Biochemist: This site is mostly loops, mixing greasy side chains with charges and backbone groups, and a binder must cover the grease without stranding polar atoms away from water. The target is a carboxypeptidase regulatory-like domain-containing protein from Cytophagales.

Target: MKHLFIPILVFFVISCKSMQAQKIEQGITGTVRWYEGNMMPGPDTKTNEGQAVEREIHIYELVTMQAAHREGELYKDVPSKLVTTIMTDRSGNFSVSLPPGRYSLFTKEEDGLFANTFDGEGNINPVTVKEGKVTEVKININYKAYY

Starting binder, a 72-residue helical miniprotein: SELEKQKKALEDAIEKAKALKEKAKNEEARKRIEKLIEESEEKLKRPRYYNQQKLFDLAHPYYKLKDAVESE

In silico complex, binder last:
């Protein structure tokens, strides 16, 4: 009786790199939290830690308050190049790979783009990405909060 | 903190505006810059203006000011 049985000894060596979603080597990682209502400390005020929110992040080449057009609390025109957009997850987290450079970050709101930080040159929400580095940011959407 | 950095940036912008005021040859431009500075400094005394959104809003006219007064 001649049956050549090849036992497939499956050493399933999954030496595949573990899929580590959201890990990046170069770019921006961060969080978006939403704040509203009375934020003043006091006996009737509960501490508001902000809500993790899903938001579109619009990443532009660096841009100044001088160059951009704002109406009310939201930007309507940003003249620098839109580099990419990304959505935060359910926990308000995001990661995006980017070349080295300087960027301005906005969140997309119903009627425009929101930003609330600046530097001494008037750059809007400035973020620097260095070669081989990941820059961490915290974005707080707080135009409906009061103190 | 980020809030302290923004306050510092605004204070620096106000100081630059004071220098620009002294160089302005147009009296109406000097008065507009003077009013902006006075209003900003009064608002900065109020605790409700010490937050990211309010500091951002206060800073905005200072960075537009160069367009209006000093063209190159």
């Amino acid at each position: 009786m001649k049956h050549l049985f090849i036992p497939i000894l499956v050493f399933f060596v999954i030496s595949c790199k573990s899929m580590q979603a959201q890990k990046i080597e170069q770019g921006i990682t961060g969080t978006v939290r939403w704040y509203e209502g009375n934020m003043m400390p006091g006996p009737d005020t509960k501490t508001n830690e902000g809500q993790a929110v899903e938001r579109e992040i619009h990443i532009y080449e660096l841009v100044t308050m001088q160059a951009a057009h704002r109406e009310g609390e939201l930007y309507k025109d940003v003249p620098s190049k839109l580099v990419t957009t990304i959505m935060t997850d359910r926990s308000g987290n995001f990661s995006v790979s980017l070349p080295p450079g300087r960027y301005s970050l906005f969140t997309k709101e119903e009627d425009g783009l929101f930003a609330n930080t600046f530097d001494g040159e008037g750059n809007i929400n400035p973020v620097t990405v260095k070669e081989g580095k990941v820059t961490e940011v915290k974005i707080n959407i707080n135009y409906k909060a009061y103190y | 903190s980020e809030l302290e950095k923004q306050k510092k940036a605004l204070e620096d912008a106000i100081e630059k505006a004071k220098a620009l005021k002294e160089k302005a040859k147009n009296e109406e431009a000097r008065k507009r810059i003077e009013k902006l500075i006075e209003e900003s400094e009064e608002k900065l005394k109020r605790p409700r203006y010490y937050n990211q959104q309010k500091l951002f809003d206060l800073a905005h006219p200072y960075y537009k000011l160069k367009d209006a007064v000093e063209s190159e």

Structural biologist: Every structure and binding outcome here is predicted rather than measured. Each step is compared with the parent, the best design so far.

Biochemist: What does Gln6Ala/Arg48Ala/Lys64Glu do?

Structural biologist: Gln6, in the binder's first helix, touches target Thr117 and hydrogen-bonds to Phe118's backbone. Loop residue Arg48 grazes target Tyr147, and third-helix Lys64 bonds to the target backbone at Met65, Gln66 and Ala68. The variant is predicted to bind much more weakly, with no reliable placement. Glutamate cannot donate to backbone carbonyls, which may contribute.

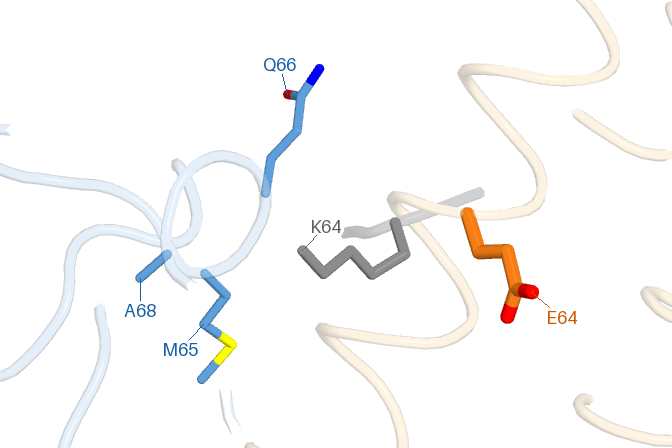
Lys64Glu overlaid on the parent's pose near target Met65, Gln66 and Ala68, with the old side chain gray, the new orange and the target blue. In every panel, a dashed line is a polar contact in that particular model; the text counts only contacts that most of the models share.

Biochemist: And Asn51Phe/His60Met/Asp67Ser?

Structural biologist: Loop residue Asn51 touches target Tyr147. In the third helix, His60 meets target Met65 and Arg70 and bonds to Tyr75, while Asp67 bonds to target Gln66. The predicted effect is strongly negative, and docking becomes uncertain. Lost hydrogen bonds may be responsible.

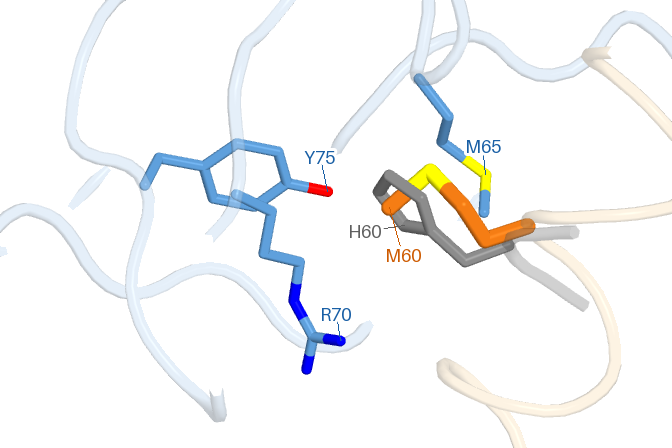
His60Met near target Met65, Arg70 and Tyr75.

Biochemist: What about Ala59Leu/His60Phe/Asp67Lys?

Structural biologist: Those two bonding residues change along with Ala59, which rests against target Phe118. Predicted binding is far weaker, with no dependable pose. Crowding or the charge reversal could explain it.

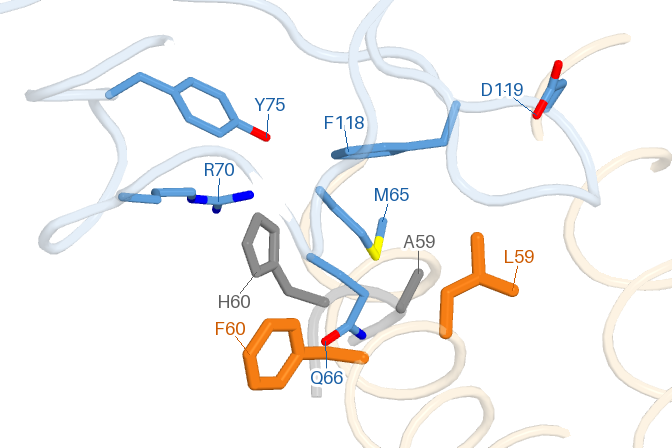
His60Phe and Ala59Leu near target Met65, Arg70, Tyr75 and Phe118.

Biochemist: How does Ala9Val/Leu10Tyr/Asn51Ser fare?

Structural biologist: First-helix Ala9 touches target Phe118, Leu10 grazes it, and Asn51 meets target Tyr147. This is predicted to bind more weakly. Val9 and Tyr10 both contact Phe118, Val9 adds target Asp119, and Ser51 keeps Tyr147, so the contacts don't explain the loss.

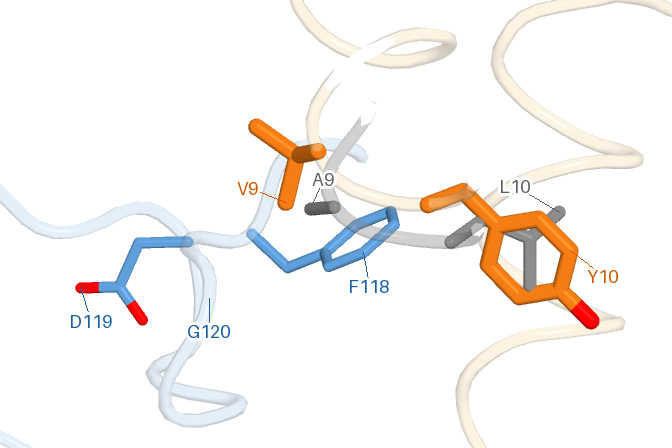
Ala9Val and Leu10Tyr near target Phe118, Asp119 and Gly120.

Biochemist: And Gln6Leu/Tyr63Asp?

Structural biologist: Gln6 bonds to target Phe118. Third-helix Tyr63 covers target Met65, Phe118 and Gly120 through Gly122, bonding to Asp119's backbone. The predicted effect is sharply negative, leaving the arrangement unresolved. Aspartate probably suits this acidic loop poorly, and leucine cannot replace glutamine's bond.

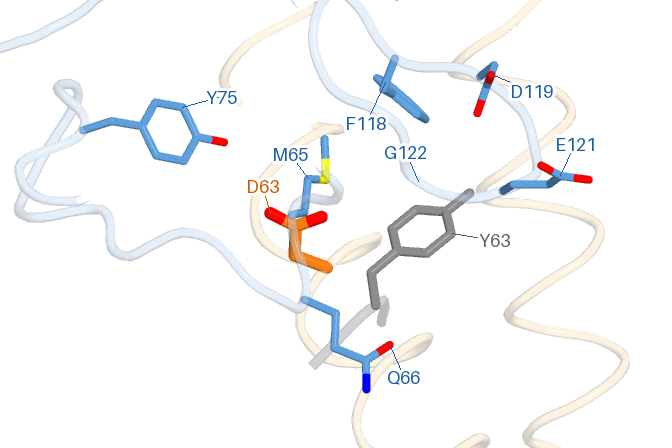
Tyr63Asp overlaid on the parent's pose near target Met65, Phe118, Asp119 and Glu121.

Biochemist: What happens with Glu2Phe/Phe56Trp/Tyr63Arg?

Structural biologist: Glu2 grazes target Thr117, and Tyr63 covers the acidic loop. Third-helix Phe56 fills a pocket of target Met65, Arg70, Tyr75, Ala115 through Phe118, and Ile124. The variant is predicted to bind far more weakly and cannot be placed reliably. Tryptophan may be too large, though losing Tyr63 could also suffice.

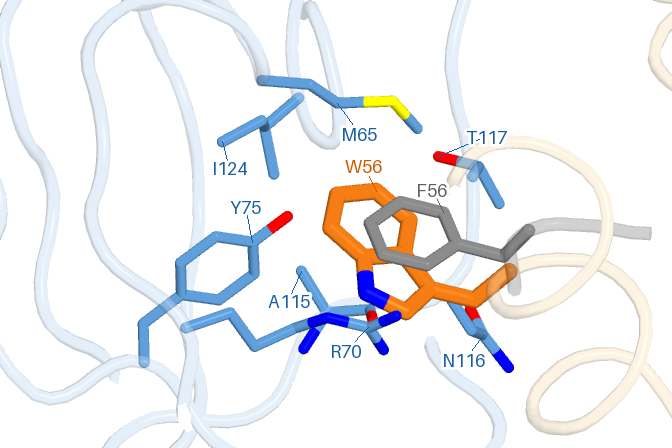
Phe56Trp overlaid on the parent's pose near target Met65, Arg70, Tyr75 and Ile124.

Biochemist: And Gln6Met/Arg48Ala/Phe56Ala?

Structural biologist: These replace the bond to target Phe118, the light touch on Tyr147 and the pocket ring. The predicted effect is negative. Met6 still meets Phe118, Ala48 has no steady contact, and Ala56 reaches only target Asn116. Binder His60 also loses its bond to target Tyr75. An underfilled pocket is a plausible cost.

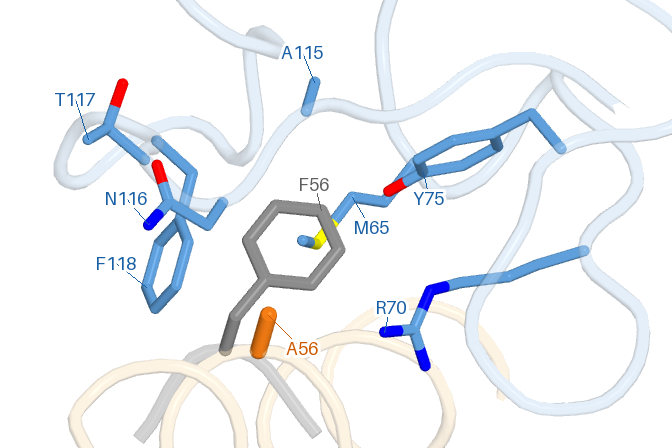
Phe56Ala near target Met65, Arg70, Tyr75 and Asn116.

Biochemist: What of Gln6Lys/Arg48His?

Structural biologist: Gln6 contacts target Thr117 and Phe118, while Arg48 only brushes Tyr147. Modelled binding is much weaker, without a trustworthy pose. Lysine may sit badly where a neutral amide fits, but neither edit is isolated.

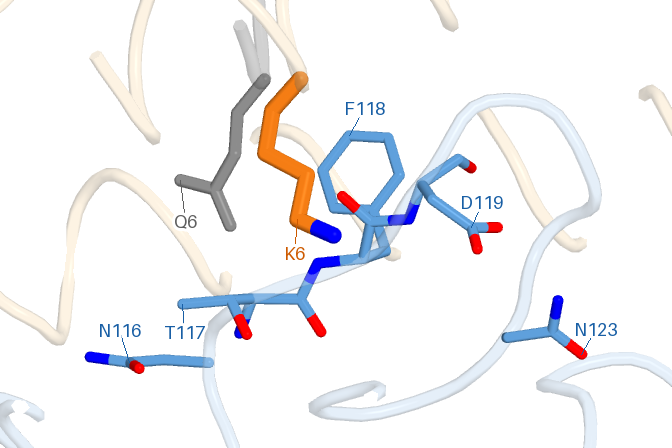
Gln6Lys overlaid on the parent's pose near target Thr117, Phe118 and Asp119.

Biochemist: And Lys16Arg/Ala29Leu?

Structural biologist: First-helix Lys16 grazes target Gly120, and second-helix Ala29 has no steady target contact. The pair is predicted to bind more tightly and becomes the parent. Arg16 bonds to Gly120's backbone, although binder Gln6 loses its backbone bond. Arginine's reach may help, or Leu29, still off the interface, may steady the fold.

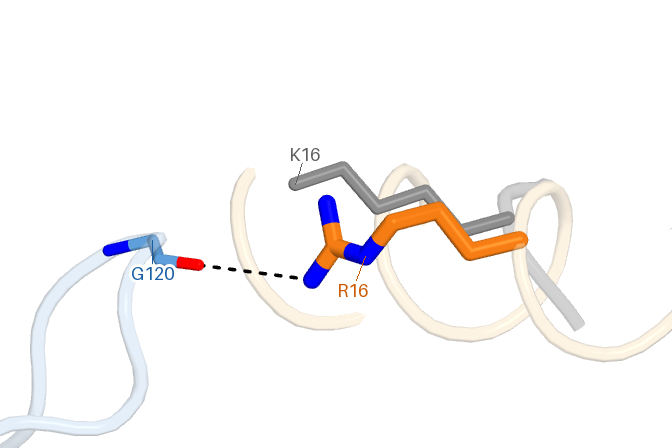
Lys16Arg near target Gly120.

Biochemist: What does Lys7Arg/Phe56Tyr do?

Structural biologist: First-helix Lys7 has no regular target partner, and Phe56 occupies the pocket. The predicted effect is strongly negative, with docking uncertain. Both edits are conservative, and the contacts offer no explanation.

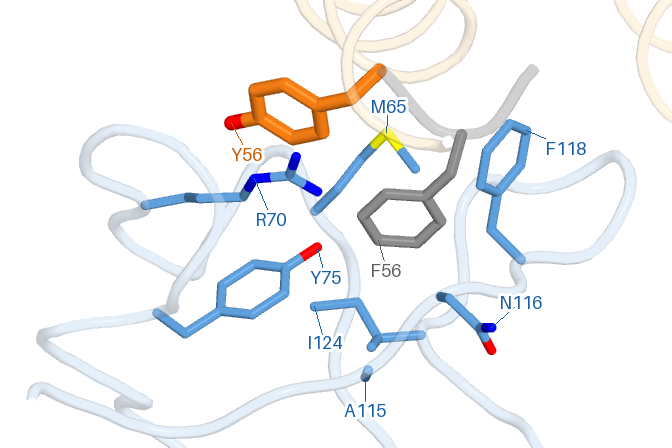
Phe56Tyr near target Met65, Arg70, Tyr75 and Ile124.

Biochemist: And Gln6Ser/Leu10Glu/Phe56Leu?

Structural biologist: Gln6 touches target Thr117 and Phe118, Leu10 brushes Phe118, and Phe56 fills the pocket. This is predicted to bind much more weakly, and no convincing complex emerges. Two smaller side chains and a charge beside Phe118 may together erode the nonpolar contact.

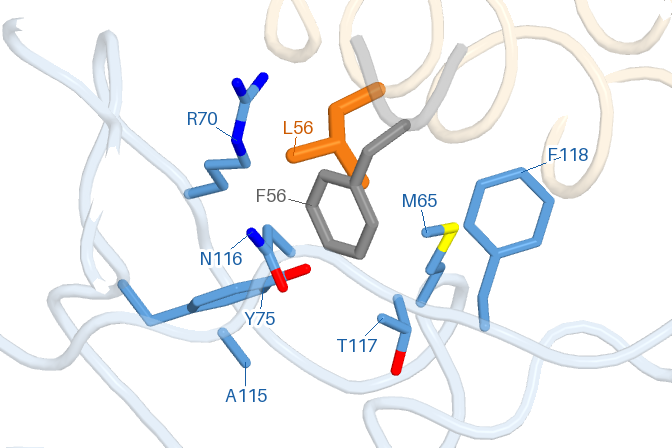
Phe56Leu near target Met65, Arg70, Tyr75 and Phe118.

Biochemist: How about Arg16Lys/Phe56Tyr/Pro61Asp?

Structural biologist: Arg16 bonds to target Gly120, Phe56 sits in the pocket, and third-helix Pro61 has no steady target contact. The predicted effect is positive, and all three carry forward. Lys16 only grazes Gly120. Tyr56 bonds to target Tyr75 as binder His60 loses that bond, and binder Gln6 and Gln52 gain bonds to the target backbone at Phe118 and Asn116. Asp61 stays off the interface, but removing proline may regularize the helix. Tyrosine's effect evidently depends on its context.

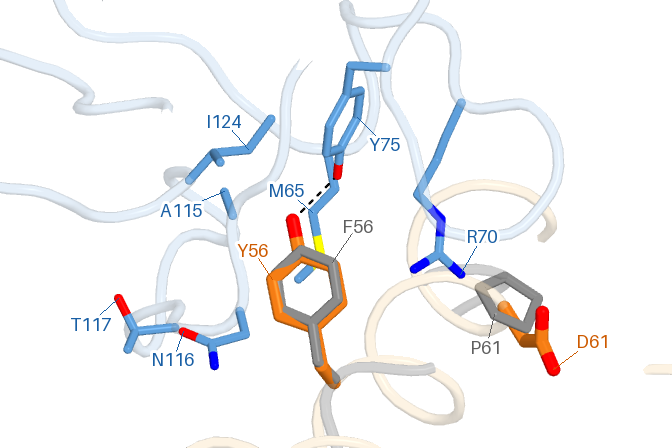
Phe56Tyr and Pro61Asp with target Met65, Arg70, Tyr75 and Asn116.

Biochemist: And Gln6Met/Tyr56Ser/Lys64Ser?

Structural biologist: Gln6 and Lys64 bond to the target backbone, and Tyr56 fills the pocket. Binding is predicted to be far weaker, with no reliable orientation. Three anchors disappear together, which probably explains it.

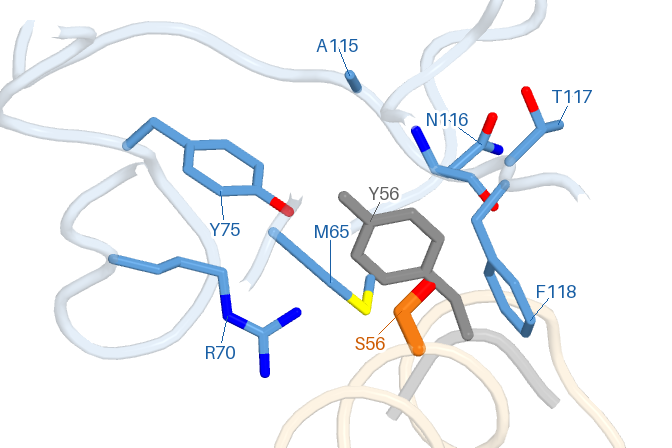
Tyr56Ser near target Met65, Arg70, Tyr75 and Phe118.

Biochemist: What about Arg32Lys/Arg46Asn/Tyr62Leu?

Structural biologist: They lie in the second helix, a loop and the third helix, and none steadily touches the target. The variant is predicted to bind more tightly and becomes the parent. The replacements make no steady contact either, but binder Leu10 now meets target Phe118, Asp12 meets Gly120, and Lys16 bonds to Gly120's backbone. The first helix may settle better indirectly.

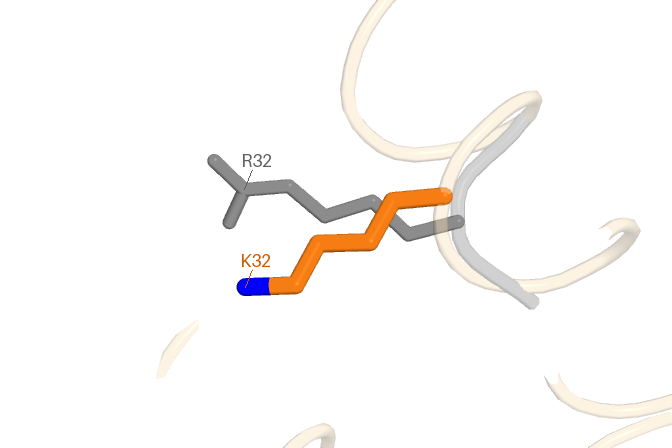
Arg32Lys, with no target residue near enough to draw.

Biochemist: And Tyr49Ile/Tyr63Asn/Lys66Tyr?

Structural biologist: Loop residue Tyr49 has no steady target contact. Tyr63 touches target Met65 and Glu121 and bonds to the backbone of Gly120 and Gly122, while binder Lys66 touches target Gln66. The predicted effect is strongly negative, and the pose is doubtful. Asparagine probably cannot span what tyrosine covers.

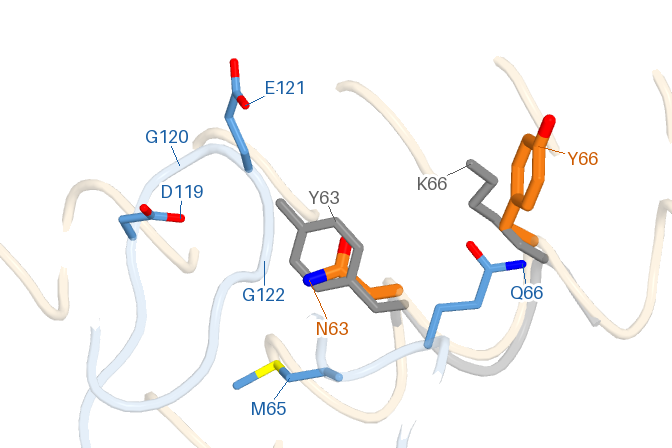
Tyr63Asn and Lys66Tyr overlaid on the parent's pose near target Met65, Gln66, Gly120 and Gly122.

Biochemist: What does Tyr56Phe/Lys66Ala do?

Structural biologist: Tyr56 bonds to target Tyr75 from the pocket, and Lys66 touches target Gln66. Predicted binding is essentially unchanged, so the parent stays. Phe56 loses the bond but reaches target Ile124, and Ala66 loses contact. The ring seems to matter more than its hydroxyl.

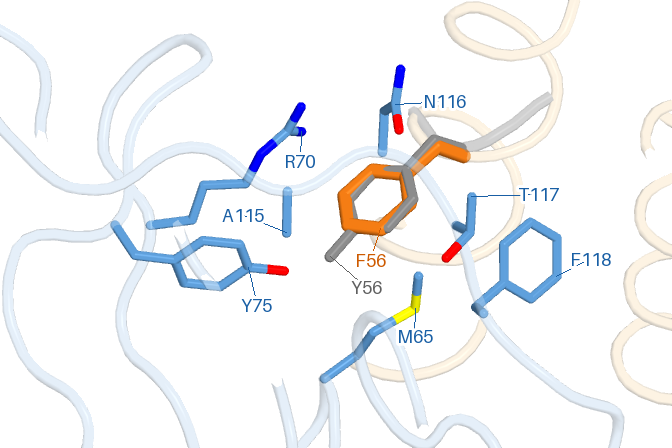
Tyr56Phe near target Met65, Arg70 and Tyr75.

Biochemist: And Gln6Leu/Lys64Arg?

Structural biologist: Gln6 bonds to the target backbone at Phe118, and Lys64 at Gln66 and Ala68. The pair is predicted to bind much more weakly, without a credible placement. Leucine's side chain cannot hydrogen-bond, and arginine may fit lysine's spot poorly despite keeping the charge.

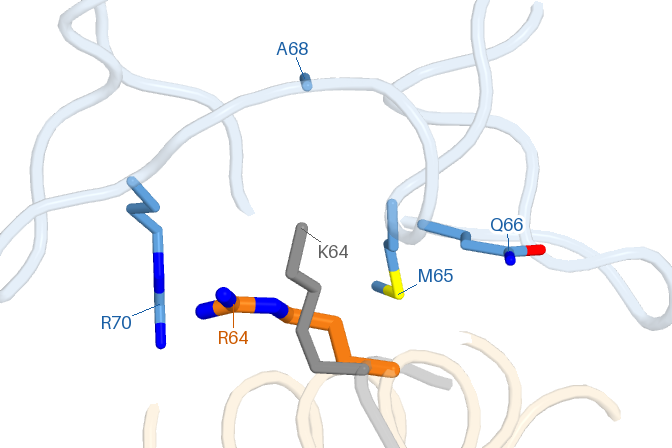
Lys64Arg overlaid on the parent's pose near target Met65, Gln66 and Ala68.

Biochemist: How does Gln53Asn/Tyr56Leu fare?

Structural biologist: Third-helix Gln53 brushes target residues including Asn142 and Tyr143, and Tyr56 fills the pocket. The predicted effect is negative. Asn53 bonds to Asn142's backbone, but Leu56 lacks contact with target Tyr75, Ala115 and Thr117, suggesting an incompletely filled pocket.

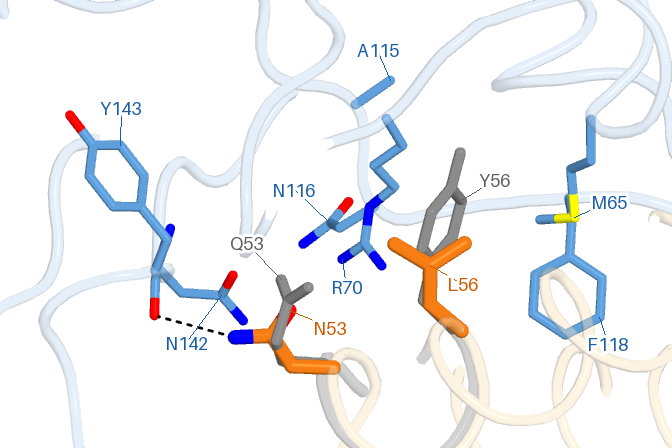
Tyr56Leu and Gln53Asn near target Met65, Arg70, Phe118 and Asn142.

Biochemist: And Tyr56Leu/His60Phe?

Structural biologist: Tyr56 holds the pocket, and His60 touches target Arg70. This is predicted to bind more weakly. Phe60 reaches target Met65, Arg70 and Tyr75, but Leu56 misses the same pocket residues as before. A neighboring ring apparently cannot compensate.

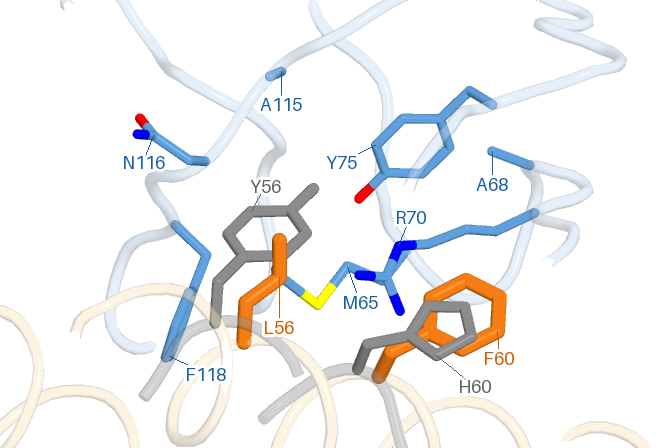
Tyr56Leu and His60Phe near target Met65, Arg70, Tyr75 and Phe118.

Biochemist: Which design is best overall?

Structural biologist: The one carrying Ala29Leu/Arg32Lys/Arg46Asn/Phe56Tyr/Pro61Asp/Tyr62Leu. It is predicted to bind much more tightly than the start, with a confidently modelled interface.

Its sequence: SELEKQKKALEDAIEKAKALKEKAKNEELRKKIEKLIEESEEKLKNPRYYNQQKLYDLAHDLYKLKDAVESE

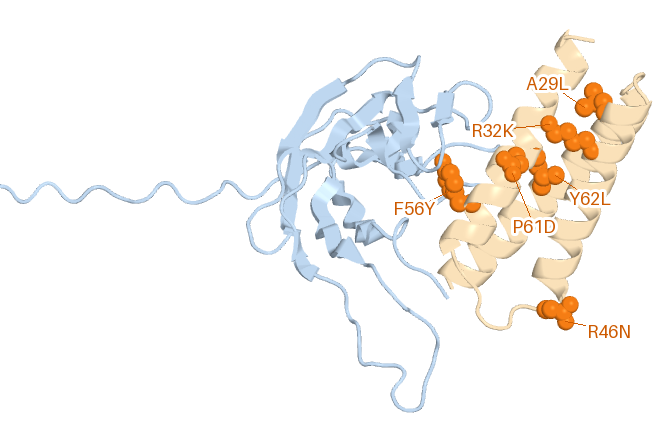
The final complex, with the target pale blue, the binder pale orange and changed side chains as orange spheres.

Biochemist: So what does this target want?

Structural biologist: The predictions favor phenylalanine or tyrosine at binder position 56, in the pocket lined by target Met65, Arg70, Tyr75 and Phe118, and Tyr63 along the target's glycine-rich loop. They favor keeping Gln6 and Lys64 for backbone hydrogen bonds, and small Ala9 and Ala59 against target Phe118. Binder Asp57 keeps a salt bridge to target Arg70 beside His60, and binder Asp67 bonds to target Gln66.

They disfavor variants that shrink or greatly enlarge the pocket ring, or replace Gln6, Tyr63 or Lys64, though edits always come in groups, leaving individual credit uncertain. Every predicted gain includes an edit away from the interface, so the supporting helices also deserve attention.